# Nanobody mutations at a strand surface of a Bacillales NADH:ubiquinone oxidoreductase

The target was a sequence from a Bacillales NADH:ubiquinone oxidoreductase, possibly a single domain of it. The site lay mainly on strands, combining hydrophobic and polar side chains.

Target sequence: MYHNPYGYPTYMHHHQYVDHSYNRAPQFENKIGQYYILPKSVQLPTGYTIPANTRVFIHNVTLTTTGEELVTLVAPVLKGGNWVSETIKDIPASQL

Starting nanobody (VHH): EVQLVESGGGLVQAGGSLRLSCVASGIISSNSIRAWYRQPPGNERDWVATIFGGGTKYADSVKGRFTVSRDNAKNTLYLQMNSLEPEDTATYYCWDFLSDIWGQGTLVTVSS

Co-folded model of the target and the binder:
């Protein structure tokens, strides 16, 4: 998904357009709806580790008050000998 | 084992329409994540559209022209392509997230 800052309502939130925030394109907001190949492993709160190079699905992205992306992703996880899709909410983008 | 077979590609004039189908073998959940990608000649594979339990998403280049849908009774994913442009010329692939399986592709050629 392509981010279009002119169609994005963030400048209405600021009461003026703040162009310096666009010097850093969002890392994951533009990937909502696409697969993403993890460059490093991700340890889940359950103790399961998603290996590096796993294809995951970027389901949603939200921002913290400091502007860090929190990513909700769907990962294939092995449970009881079967692969299942597991949704993991609010992973900081720094971990991806 | 899941297998995916695309069909419906062909030669079409610019401005025309095609509907692609992707038939899956096996049981398809209504919540499964499925997507269309395309590979233009000489280029990398690009994302087109995804359907999932929470809705649909589209690449900006196809938004408003393409519609992804599915018929779970037929185990079939569809891509309705309208207002086709020569830039839409590509081999179109369907993809199943959970199995990480791709179809063999169906060629769409859009003539000017």
């Amino acid at each position: 998904m392509y981010h279009n800052p002119y169609g994005y309502p963030t400048y209405m939130h600021h009461h003026q357009y703040v162009d310096h925030s666009y010097n850093r394109a969002p890392q994951f907001e533009n990937k909502i709806g696409q697969y993403y190949i993890l460059p490093k492993s991700v340890q889940l709160p359950t103790g399961y580790t998603i290996p590096a190079n796993t294809r995951v699905f970027i389901h949603n992205v939200t921002l913290t008050t400091t502007g860090e992306e929190l990513v909700t992703l769907v990962a294939p996880v092995l449970k009881g000998g079967n692969w299942v899709s597991e949704t993991i909410k609010d992973i900081p983008a720094s971990q991806l | 084992e899941v297998q995916l077979v695309e069909s419906g590609g062909g030669l079409v004039q610019a401005g025309g329409s095609l509907r692609l189908s992707c038939v899956a073998s096996g049981i398809i959940s209504s919540n499964s994540i499925r997507a269309w990608y395309r590979q233009p000649p000489g280029n990398e594979r690009d994302w087109v559209a995804t359907i999932f339990g929470g809705g649909t998403k589209y690449a900006d280049s196809v938004k408003g022209r393409f519609t992804v849908s599915r018929d779970n009774a037929k185990n079939t994913l569809y891509l309705q392509m309208n207002s086709l442009e020569p830039e839409d010329t590509a081999t179109y692939y369907c993809w199943d997230f959970l199995s990480d399986i791709w179809g063999q592709g169906t060629l769409v050629t859009v003539s000017s």

All structures were modeled, so every effect on binding is a prediction rather than a measurement. Numbering is sequential along each chain, not by an antibody scheme. Each step mutated the current lead, the best binder so far, and was compared with it.

## CDR1 and the surface around target Phe57

The first step was S32D+I33L in CDR1. Binder Ser32 had no steady contact, while Ile33 rested against target Phe57 and Val74. This variant was predicted to be a stronger binder than the starting design and became the current lead. Asp32 hydrogen-bonded to target Ser85, and Leu33 kept both hydrophobic partners. The pose shifted, bringing binder Phe52 onto target Val74 and rearranging framework contacts. The new bond may have helped, but neither mutation was tested alone.

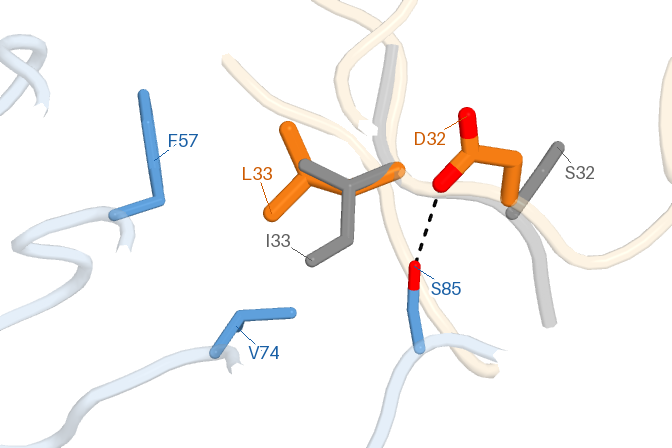
S32D+I33L beside target Phe57, Val74 and Ser85, with old side chains gray, new ones orange and target residues blue. Only one of the repeated predictions is pictured each time, with dashes for its possible hydrogen bonds; a bond that most other predictions lack is treated as absent in the text.

Next came F52Y+F97A. Binder Phe52, in CDR2, touched target Val74 and Thr87. Phe97, in CDR3, lay against target Arg55, Val56, Phe57, Val74, Ala75 and Pro76, its backbone hydrogen-bonded to Arg55. With both mutations in place, predicted binding was far weaker. No reliable pose emerged. Alanine probably left this largely hydrophobic patch uncovered, although Tyr52 may have contributed.

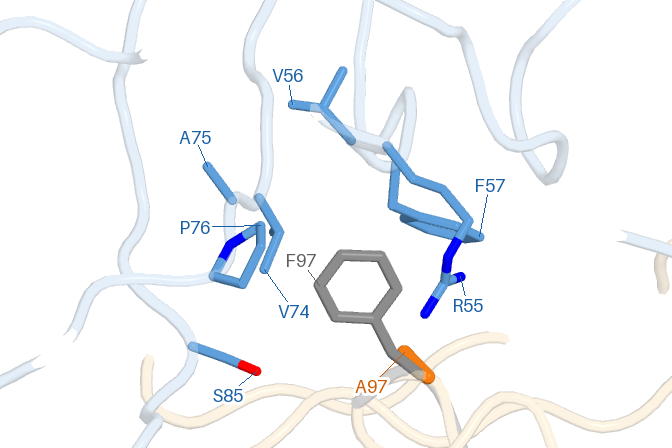
F97A with target Arg55 to Phe57 and Val74 to Pro76.

L33M+F97L changed both binder residues that shared target Phe57 and Val74. Once it was introduced, the modeled interaction weakened sharply, and the binder could not be placed with confidence. Both replacements were hydrophobic, suggesting that shape mattered too at one or both positions.

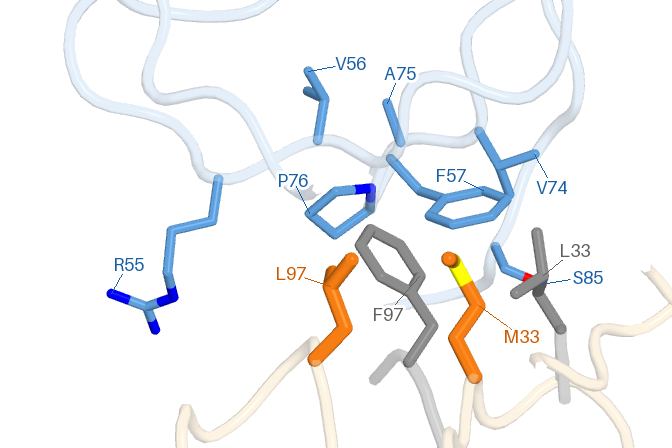
L33M+F97L near target Phe57, Val74 and Pro76.

F97Y added only a hydroxyl to the ring on that patch. In predicted binding, it fell far short of the current lead. No dependable pose was found, perhaps because the hydroxyl lacked room or a polar partner.

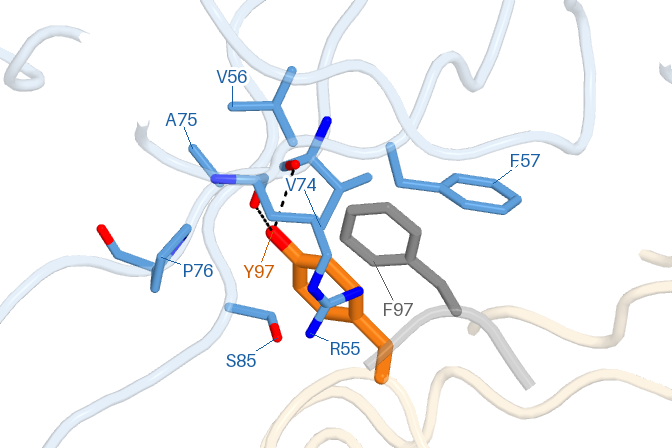
F97Y with target Arg55, Phe57, Val74 and Pro76.

L33G+D100L removed the binder side chain on target Phe57 and Val74 and replaced the CDR3 aspartate lying against target Arg55. Were the binder to take on both, the expected result would be a large loss of binding. The pose was uncertain. Either losing hydrophobic bulk or losing an acid beside arginine could have been responsible.

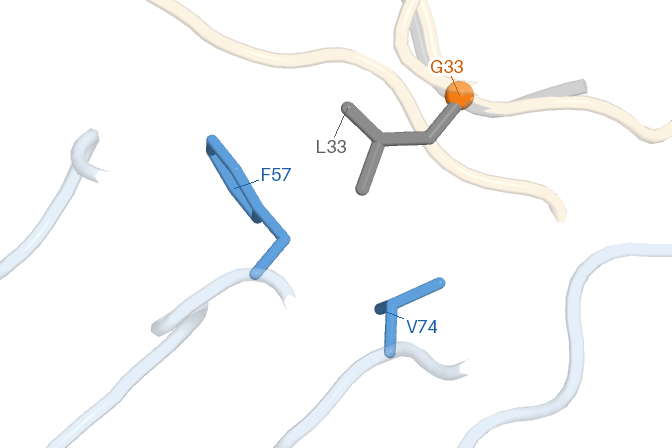
L33G beside target Phe57 and Val74.

## The loops around the hydrophobic patch

L98F enlarged the CDR3 leucine that touched target Pro76 and Val84. After this mutation, the binder showed a steep drop in predicted affinity and had no convincing pose. A rigid ring may have fitted this spot less well than leucine.

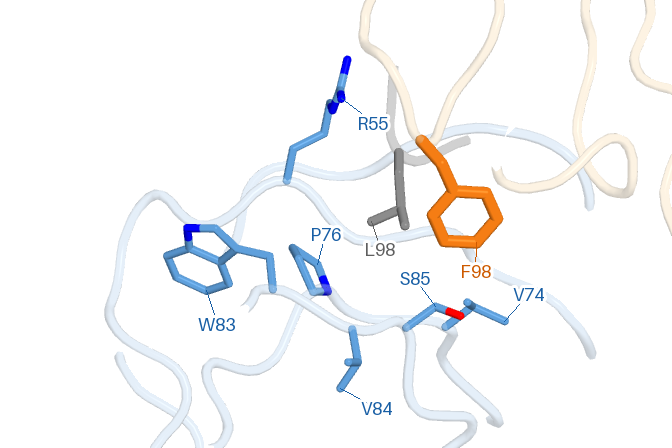
L98F near target Pro76, Trp83 and Val84.

N31D altered a CDR1 residue with no steady target contact. The variant was predicted to bind more strongly and replaced the current lead. The pose shifted, but Asp31 also made no lasting contact, so the contacts did not explain the gain.

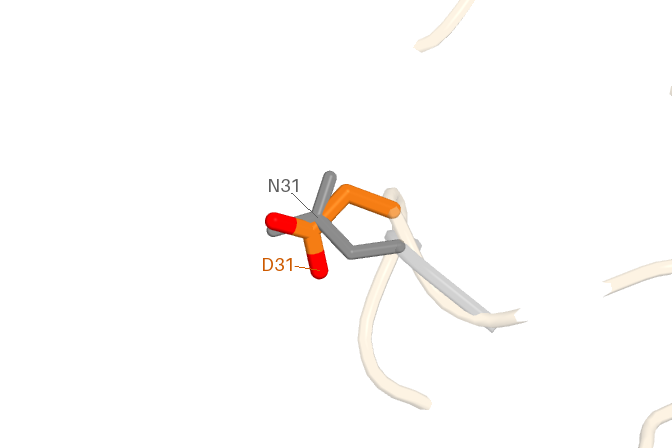
N31D, with no target residue close enough to be drawn.

G53K+K57R changed CDR2, where Gly53 had no steady partner and Lys57 touched target Ile32 and hydrogen-bonded to target Asn60. With this pair in place, computed binding was much weaker. Lys53 found no partner, and Arg57 kept Ile32 but lost the Asn60 bond. Binder Phe52 also exchanged target Ser85 for His59. The broader arginine head group may have suited Asn60 poorly, though its effect was not isolated.

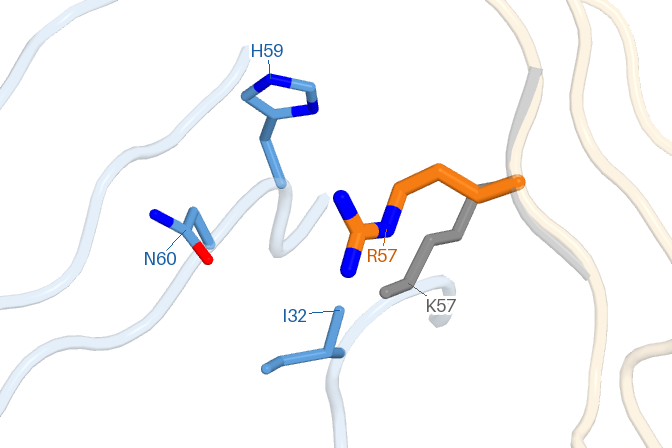
K57R with target Ile32, His59 and Asn60.

L98I+D100L returned to CDR3. Binder Leu98 now touched target Pro76, Val84 and Ser85, while Asp100 contacted target Arg55 and hydrogen-bonded to target His3. Once both mutations were made, the predicted interaction weakened greatly, leaving no trustworthy pose. Leucine could not reproduce the acid's polar interactions, and isoleucine's branching near the backbone may also have spoiled the fit.

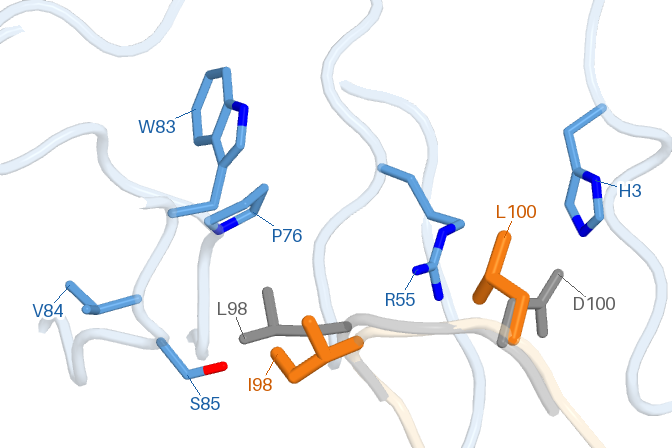
L98I+D100L near target His3, Arg55, Pro76 and Val84.

T50D+L98F combined a change to Leu98 with one to CDR2 Thr50, which lay against target Phe57 and His59. The pair underperformed the current lead by a wide predicted margin. Asp50 hydrogen-bonded to His59 but left Phe57. Phe98 kept Pro76, reached target Trp83 and made a backbone hydrogen bond to target Arg55, but left Val84 and Ser85. Binder Lys57 lost its bond to target Asn60. The new bonds apparently could not offset these losses, consistent with the earlier L98F result.

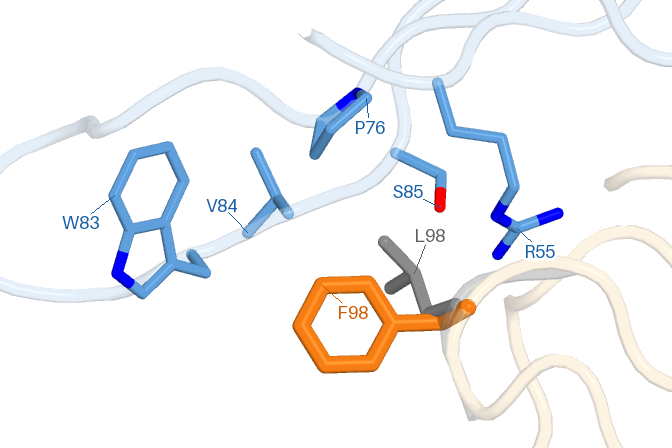
L98F with target Arg55, Pro76, Trp83, Val84 and Ser85.

F97Y was then tried on the lead carrying Asp31, in which Phe97 retained the same contacts. The forecast was a severe loss of binding, again without a reliable pose. The repeat supported the inference that the patch disfavored a polar ring tip.

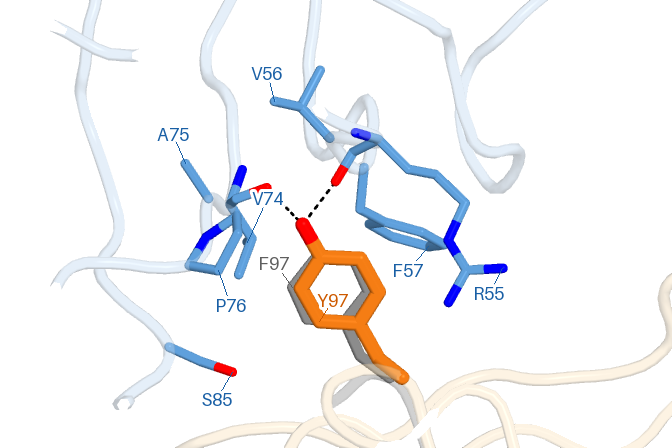
F97Y beside target Arg55 to Phe57 and Val74 to Pro76.

## CDR2 near target His59 and Ser85

G55D placed an acid at a binder position with no steady contact. Afterward, predicted affinity was about level with that of the current lead, which was retained. Asp55 only grazed target His59, probably too lightly to matter.

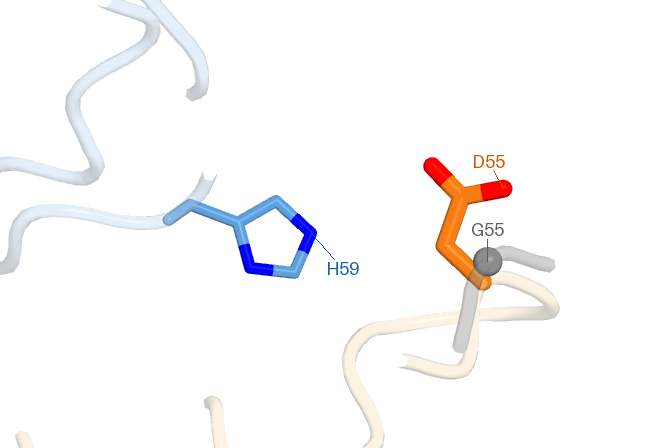
G55D beside target His59.

F52Q replaced the binder ring resting on target Val74 and Ser85. This variant was modeled as a weaker binder and was set aside. Gln52 still touched Val74 and hydrogen-bonded to target Ser85 and Thr87, while binder Leu33 and Phe97 also gained contacts with Ser85. Hydrogen bonds must repay the cost of displacing water, and these may have been worth less than the ring's nonpolar packing.

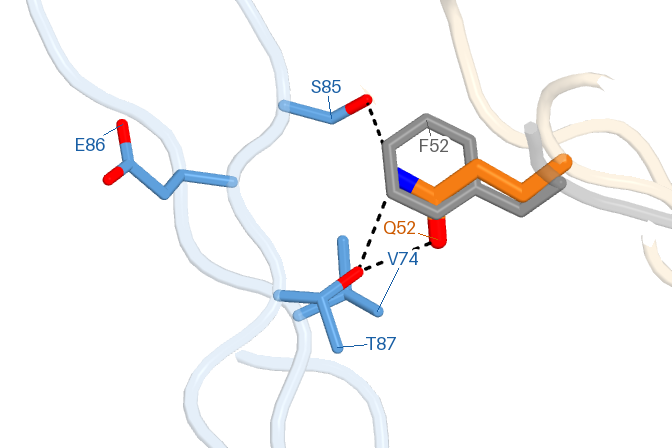
F52Q with target Val74, Ser85, Glu86 and Thr87.

G53K+G55D replaced two binder glycines, neither in steady contact with the target. With both in place, predicted binding was stronger, and the variant became the current lead. Asp55 now hydrogen-bonded to target His59, while Lys53 brushed target Ser85. Since G55D alone had been neutral, Lys53 may have helped position the loop for that bond. Lys53 was never tested alone, but this result pointed toward Arg57 as the likelier cause of the earlier G53K+K57R loss.

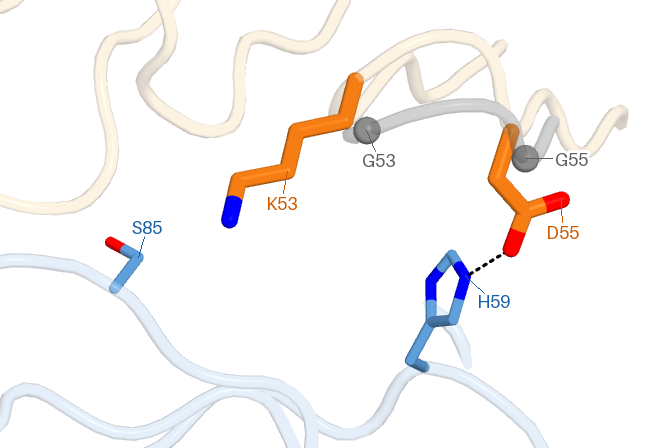
G53K+G55D near target His59 and Ser85.

## The strand carrying target Arg55 and Phe57

T50I+F97R altered binder Thr50, on target Phe57, and Phe97, whose contacts now also included target Ser85. Once these were introduced, the computed interaction weakened drastically, and no pose was well supported. A positive charge on the hydrophobic patch, near target Arg55, was a plausible cause, although Ile50 could not be excluded.

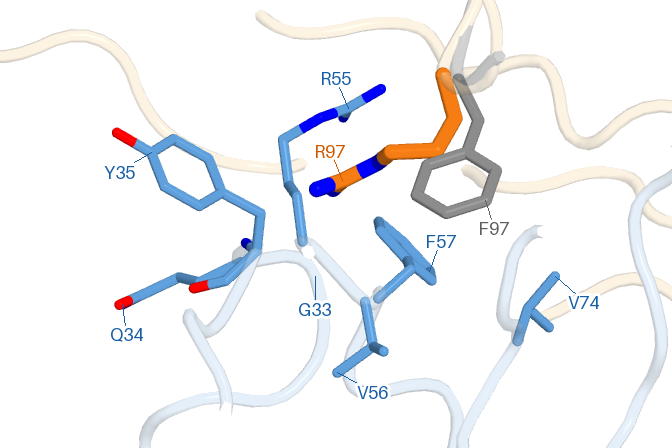
F97R with target Arg55, Val56, Phe57 and Val74.

D100Q exchanged the binder acid lying against target Arg55 for a longer, neutral amide. It trailed the current lead in predicted binding. Gln100 touched and hydrogen-bonded to Arg55, but binder Phe97 lost both its packing and its backbone bond there. The short, negatively charged aspartate may have held the arginine in a better position.

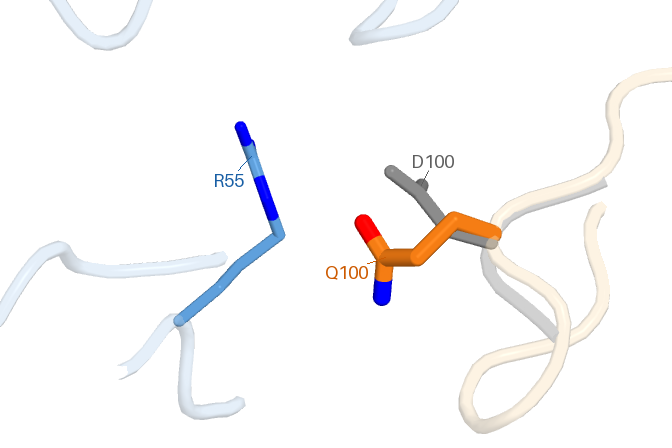
D100Q beside target Arg55.

## The interface as a whole

The best design carried N31D+S32D+I33L+G53K+G55D. It was predicted to bind far better than the starting nanobody, with moderate confidence in the modeled interface.

Final sequence: EVQLVESGGGLVQAGGSLRLSCVASGIISSDDLRAWYRQPPGNERDWVATIFKGDTKYADSVKGRFTVSRDNAKNTLYLQMNSLEPEDTATYYCWDFLSDIWGQGTLVTVSS

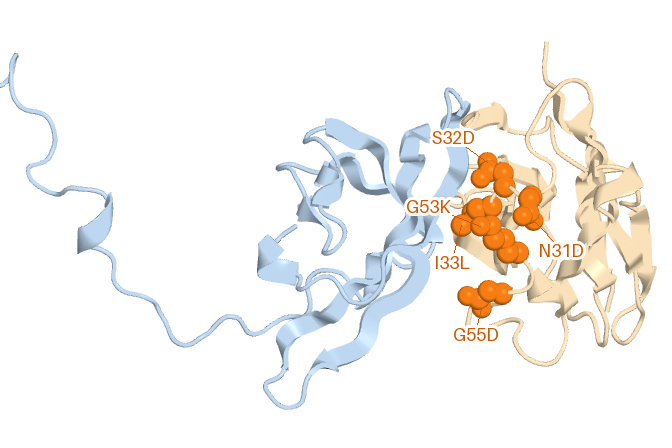
The final complex, with the target pale blue, the binder pale orange and side chains that differ from the start as orange spheres.

The predictions favored a hydrophobic center built on binder Phe97, covering target Val56, Phe57 and Val74 to Pro76, with its backbone bonded to target Arg55. Around it, they favored binder Leu33 on target Phe57 and Val74, Phe52 on Val74, and Leu98 on Pro76 and Val84. Binder Thr50 and Trp95 also rested on target Phe57, while framework Tyr37 and Trp47 met target Gly33.

At the rim, the favored design paired binder Asp32 with target Ser85, Asp100 with Arg55, Lys57 with Asn60, and Asp55 with His59 when Lys53 accompanied it. Binder Asp31 was favored for reasons the contacts left open.

The models argued against tyrosine at binder position 97, phenylalanine at 98, and glutamine at 52 or 100. Smaller or charged residues at 97 and leucine at 100 also fared badly, though only in paired mutations. Overall, the predictions favored adding polar contacts at the edge while preserving the packing in the center.